# A helical minibinder against a plasmid stabilization protein

A tyrosine stands out on this plasmid stabilization protein from Eubacteriales, its ring approached by two helices of an 81-residue minibinder. Two isoleucines lie nearby, and acidic side chains flank the patch. The structures and binding effects described here are computed rather than measured, and may be mistaken.

Target sequence: MIIEYLEAALSDLDNITDYYYITFGIDSAQKIYEQIRETVSRLERFPNSGTPSKDRLLKLLGYKEIYSGRFVIVYRADEGEGKVFINHIADTQTDYPNLFK

Starting binder: SKAKINLELIEKLEKSKDKEEKKEILKEIRKLFRLLLFYGEILKETGKGEDDEEYKLHKQLKEAMRKTEEVVKKANEEVNQ

The binder's second helix lays Phe33, Leu36 and Leu37 across a target surface that includes this tyrosine, Tyr21, along with Thr17, Ile26 and Tyr33. Its third helix covers the target's Tyr21, Ile22 and Ile26. Each variant is made from and compared with the template, meaning the best design so far, initially the starting binder.

## The second helix and its neighbours

The first variant combines Phe33Trp and Glu41Thr. Phe33 rests against the target's Thr17, Tyr21, Ile26 and Ala29, while Glu41 touches target Tyr33 and pairs with Arg37, close to the like-charged Glu34. When introduced into this binder, the mutations have no appreciable predicted effect on binding. The tryptophan trades target Thr17 for Gln30, the threonine only grazes the target, and binder Met65 leaves Tyr21. Gains and losses may cancel.

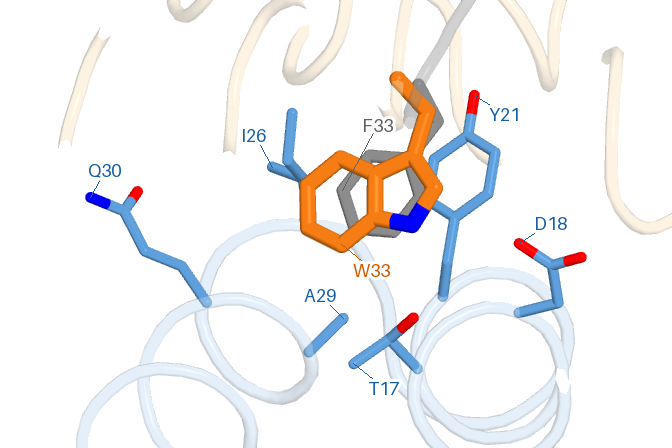
Phe33Trp, with the old side chain gray, the new one orange, and target residues including Tyr21, Ile26 and Gln30 blue. Throughout, dashed lines are the polar contacts of just the one model drawn; the text counts only contacts that most of the models share.

Arg30Glu reverses the charge of a residue that forms a salt bridge with target Asp18. With this mutation, predicted binding comes out weaker than for the template. The binder has no reliable placement, plausibly because two carboxylates would now face each other.

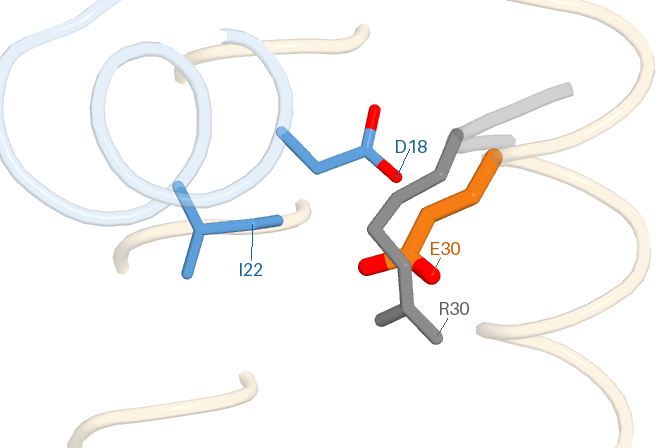
Arg30Glu, superposed on the template's pose, near target Asp18 and Ile22.

Lys56Phe changes a third-helix residue that has no consistent contact with the target. Carrying it, the binder is predicted to be no different from the template. The phenylalanine finds no partner either, which probably explains the tolerance, although binder Arg34 loses its bridge to target Asp14 and binder Val72 leaves Tyr21.

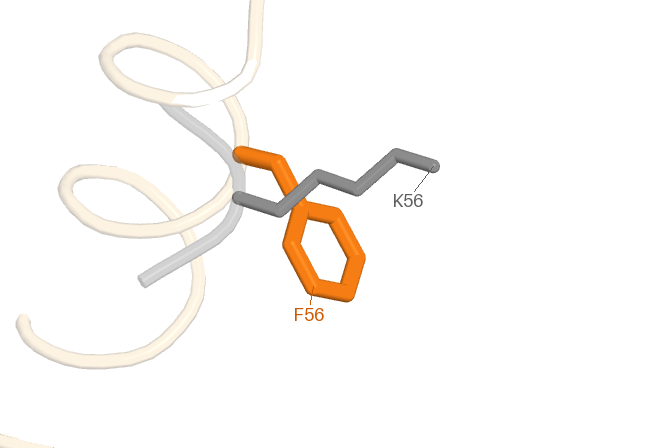
Lys56Phe, with no target residue near enough to draw.

Phe33Tyr adds a hydroxyl to the ring beside target Tyr21, while His58Lys alters a third-helix position without a steady partner. From what the model says, the pair likely diminishes binding. No convincing complex emerges. Burying a hydroxyl could be costly, but the two effects cannot be separated here.

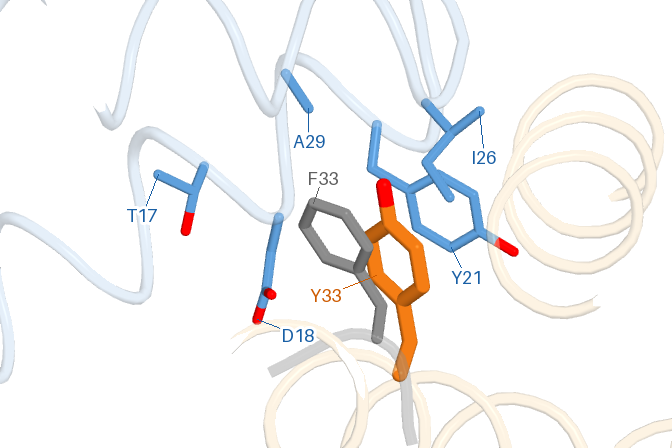
Phe33Tyr, overlaid on the template's pose, among target Thr17, Tyr21, Ile26 and Ala29.

Next come Arg34Asn and Met65Leu. The arginine bridges target Asp14 and Asp18, and the third-helix methionine lies against target Tyr21 and Ile26. Together, the mutations impair predicted binding. The binding mode becomes uncertain. A short, neutral asparagine cannot make those salt bridges, though this variant alone does not settle the blame.

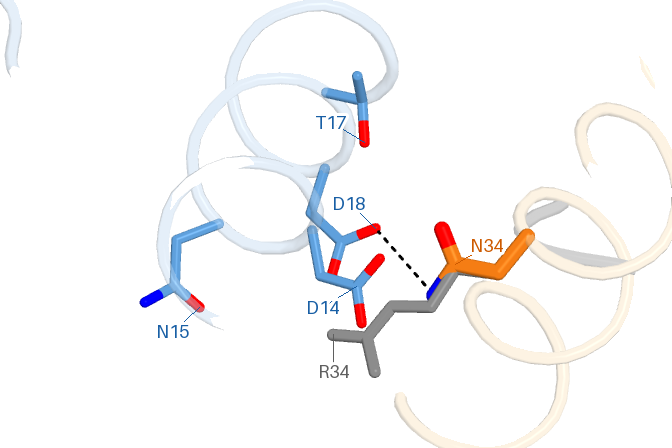
Arg34Asn beside target Asp14, Asn15, Thr17 and Asp18.

Phe33Ser removes the ring lying among the target's Thr17, Tyr21, Ile26 and Ala29. With serine, computed binding comes out weaker than for the template. There is no dependable pose, and I suspect serine is too small and polar for this largely nonpolar spot.

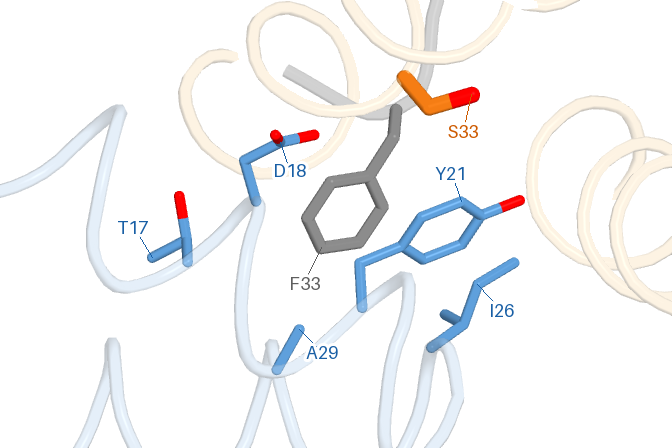
Phe33Ser facing target Thr17, Tyr21, Ile26 and Ala29.

Arg30Lys shortens the partner of target Asp18, and Leu37Glu replaces a leucine nestled against target Thr17, Gln30 and Tyr33. Carrying both, the design is expected to be a weaker binder than the template. Its position on the target is unresolved. Lysine keeps the positive charge, so a carboxylate in the leucine's place seems the harsher change, but neither is tested alone.

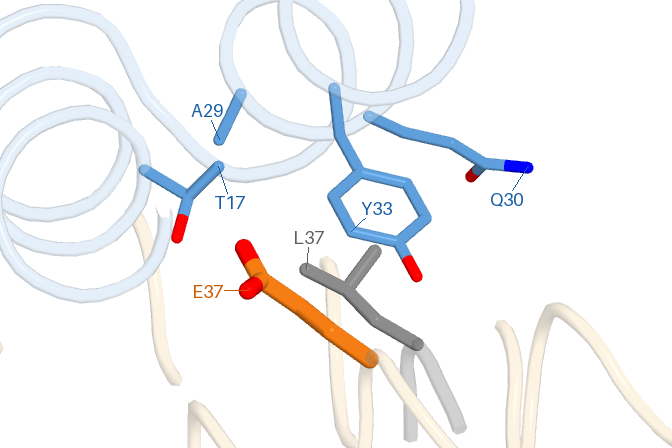
Leu37Glu, superposed on the template's pose, with target Thr17, Ala29, Gln30 and Tyr33.

## Around the target's Tyr21 and Ile26

Met65Leu now appears by itself, replacing the methionine on target Tyr21 and Ile26. According to the model, it likely has no effect on binding. Leucine keeps only the Ile26 contact, which apparently suffices. That points to Arg34Asn as the likely liability in the earlier pair.

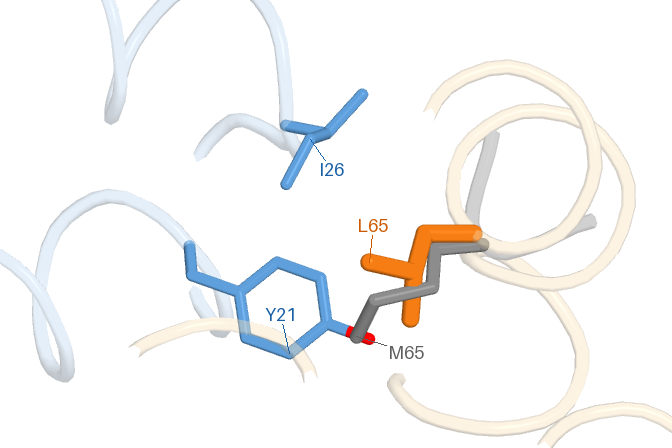
Met65Leu beside target Tyr21 and Ile26.

Lys73Arg changes a third-helix residue that just brushes target Ile22 and Thr23. Introduced into this binder, it leaves predicted binding about the same. Arginine brings the same charge and the same glancing contact, and the loss of binder Val72's packing against Tyr21 seems to cost little.

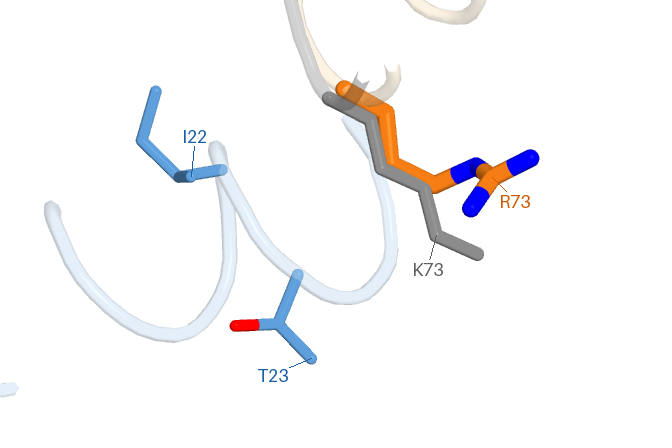
Lys73Arg near target Ile22 and Thr23.

Phe33Leu puts a branched aliphatic side chain where the ring meets target Thr17, Tyr21, Ile26 and Ala29. With it, predicted binding comes out far stronger, and this variant becomes the template. Leucine retains only the Tyr21 contact, so the contacts do not explain the gain. Perhaps its shape lets the helix seat more comfortably while keeping the spot nonpolar.

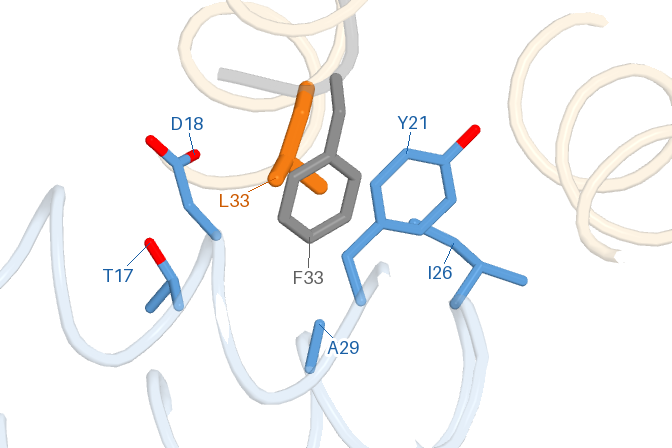
Phe33Leu among target Thr17, Asp18, Tyr21, Ile26 and Ala29.

Leu33Tyr exchanges that leucine on target Tyr21 for a phenol. Carrying it, the design is predicted to be a far weaker binder than the template. No reliable complex is found. Since tryptophan was tolerated in the starting binder, albeit alongside another mutation, the hydroxyl's position may matter as well as bulk.

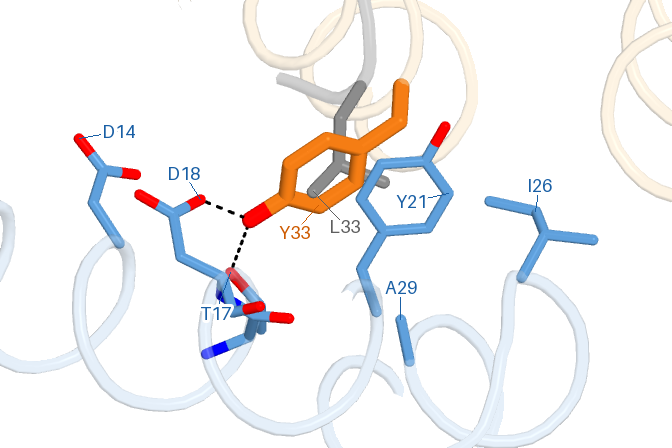
Leu33Tyr with target residues including Thr17, Asp18, Tyr21 and Ile26.

Leu33Met and Leu37Thr replace two leucines, the first on target Tyr21 and the second on target Thr17, Gln30 and Tyr33. From what the model says, they likely diminish binding greatly. The binder cannot be placed with confidence. Methionine is more flexible and threonine smaller and more polar, so either could loosen the packing.

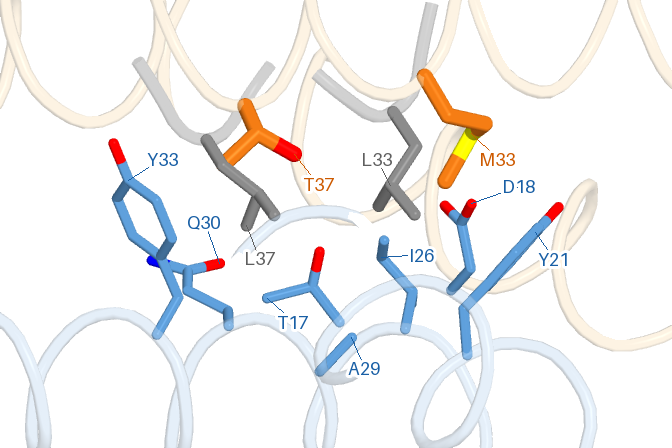
Leu37Thr and Leu33Met, overlaid on the template's pose, with target residues including Thr17, Tyr21, Gln30 and Tyr33.

On the third helix, Met65Ile accompanies Arg66His. The methionine touches target Tyr21 and Ile26, while the arginine lies along Ile26 and pairs with target Asp27. When introduced together, they severely impair predicted binding. Both new residues keep the packing partners, but the Asp27 bridge disappears, as do binder Lys44's bridge to target Glu34 and binder Ile29's contact with Tyr21. Lost charge pairing is a plausible cause, though isoleucine's branched shape may contribute.

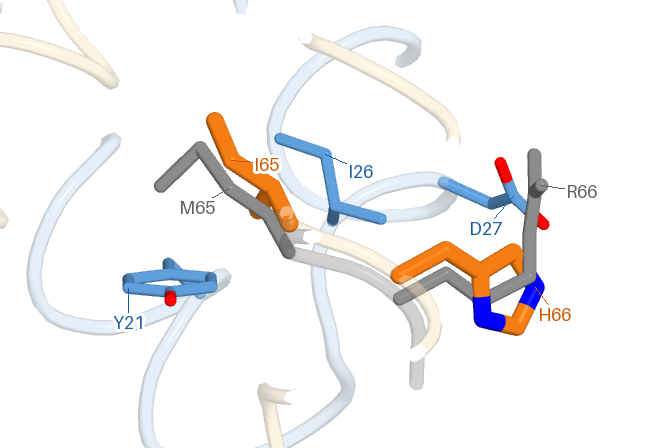
Met65Ile and Arg66His beside target Tyr21, Ile26 and Asp27.

## The edge at the target's Tyr33 and Arg37

Glu41Tyr replaces a second-helix glutamate that, in this template, rests on target Tyr33 and Arg37 near the negative Glu34. With tyrosine, computed binding comes out stronger, and the mutation is carried forward. The ring lies against all three residues, although binder Ile29 leaves Tyr21. It probably both relieves repulsion and adds packing surface, something the earlier threonine hardly offered.

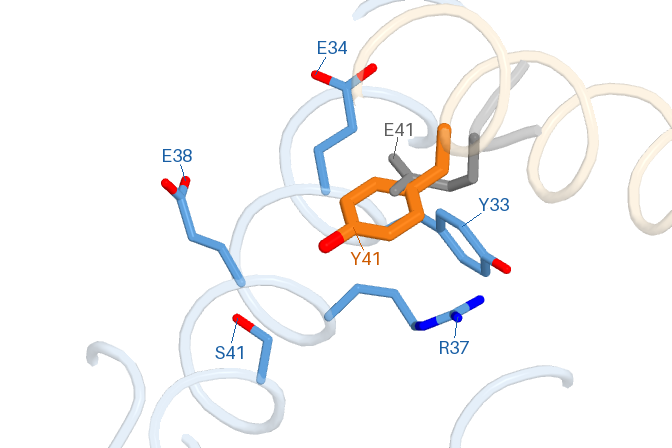
Glu41Tyr with target Tyr33, Glu34, Arg37, Glu38 and Ser41.

Phe38Lys and Glu69Val alter opposite ends of the site. Phe38 skims target Tyr33 and Arg37, while Glu69 touches target Gly25 and hydrogen-bonds to the Ile26 backbone. Carrying both, the design is expected to be a stronger binder, and it becomes the template. The lysine only grazes Tyr33, and the valine settles against Tyr21 as binder Val72 leaves it. The binder also gains contacts from Lys62 to target Ile26 and from Lys73 to target Ile22, plus a backbone hydrogen bond between its Met65 and Tyr21. This suggests a better-seated third helix, but neither mutation can take sole credit.

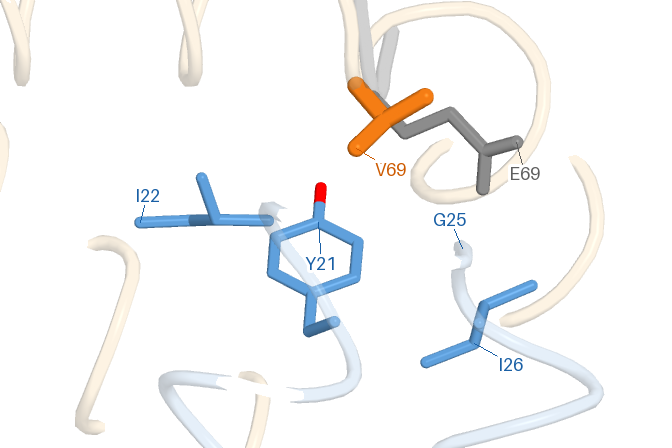
Glu69Val near target Tyr21, Ile22, Gly25 and Ile26.

## The contact faces of both helices

Met65Trp enlarges the residue that both touches target Tyr21 and shares a backbone hydrogen bond with it. The model suggests that this likely diminishes binding. Tryptophan keeps those interactions and reaches target Ile26, and the binder's Arg30, Lys44 and Val72 gain contacts, but its Arg34 loses the bridge to target Asp18. The bulky indole may shift the binder at that bridge's expense.

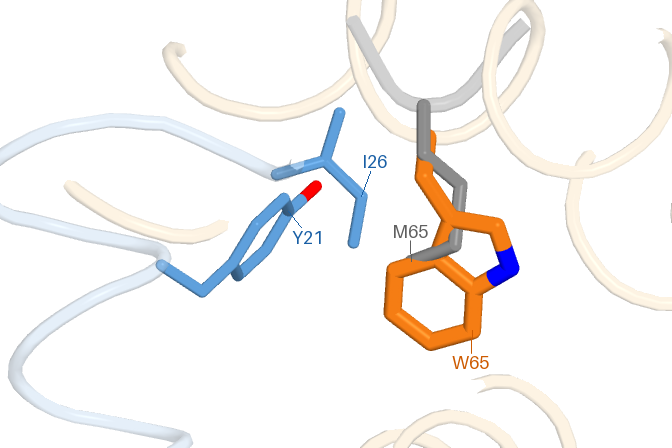
Met65Trp against target Tyr21 and Ile26.

Val69Phe substitutes a ring for the valine on target Tyr21. Introduced into this binder, it impairs predicted binding. Phenylalanine spreads over target Tyr21, Ile22, Phe24 and Gly25, and binder Met65 and Val72 gain packing. However, the Met65 backbone hydrogen bond and the Lys73 contact with Ile22 vanish, so the ring may be propping the helix out of position.

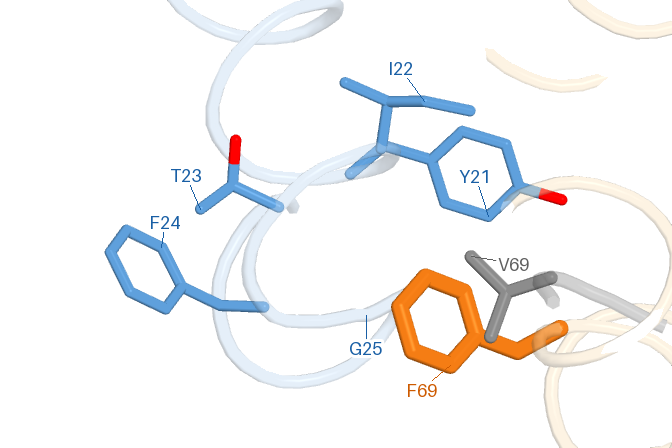
Val69Phe with target Tyr21, Ile22, Thr23, Phe24 and Gly25.

Arg34Pro and Leu37Lys replace the arginine bridging target Asp14 and Asp18 and the leucine on target Thr17, Gln30 and Tyr33. With both, predicted binding comes out far weaker than for the template. No trustworthy pose remains. Proline removes the charge and may distort the helix, while lysine brings a charge into a packed position, and either could be responsible.

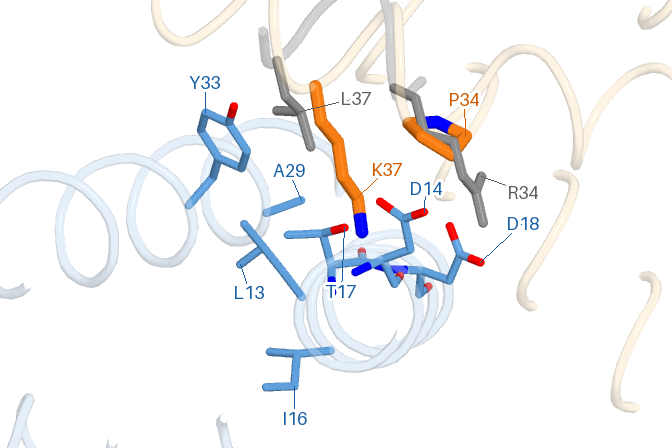
Leu37Lys and Arg34Pro, superposed on the template's pose, with target residues including Asp14, Thr17, Asp18 and Tyr33.

## The interface as a whole

The highest-ranked design carries Phe33Leu, Phe38Lys, Glu41Tyr and Glu69Val, and is predicted to bind far better than the starting binder.

Final sequence: SKAKINLELIEKLEKSKDKEEKKEILKEIRKLLRLLLKYGYILKETGKGEDDEEYKLHKQLKEAMRKTVEVVKKANEEVNQ

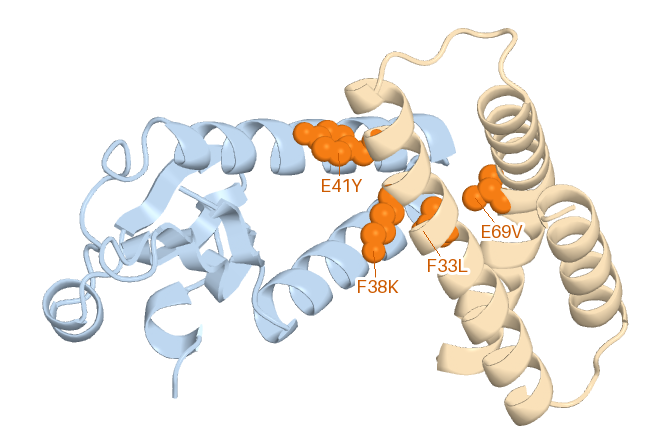
The final complex, with the target pale blue, the binder pale orange and side chains that differ from the start as orange spheres.

The predictions favor a leucine-rich centre on the binder's second helix, with Leu33 against target Tyr21 and Leu37 against target Thr17, Gln30 and Tyr33. Leucine at binder position 33 gives the largest predicted gain, while tyrosine and serine fare poorly there. At the edge, binder Tyr41 is preferred to glutamate beside target Glu34. On the third helix, the favored side chains around Tyr21 are nonpolar and modest in size: methionine at 65, where leucine is tolerated in the starting binder, and valine at 69, though valine's benefit is seen only together with Lys38.

Around this centre, the predictions favor positive binder residues facing the target's acids: Arg30 and Arg34 toward Asp18 and Asp14, Lys44 toward Glu34 and Glu38, and Lys62 and Arg66 toward Asp27. They argue against an acid at binder position 30 and, from paired mutations only, against giving up Arg34 or Arg66 or making position 37 polar. They also disfavor large aromatics at 65 and 69, which touch more of the target yet weaken modelled binding.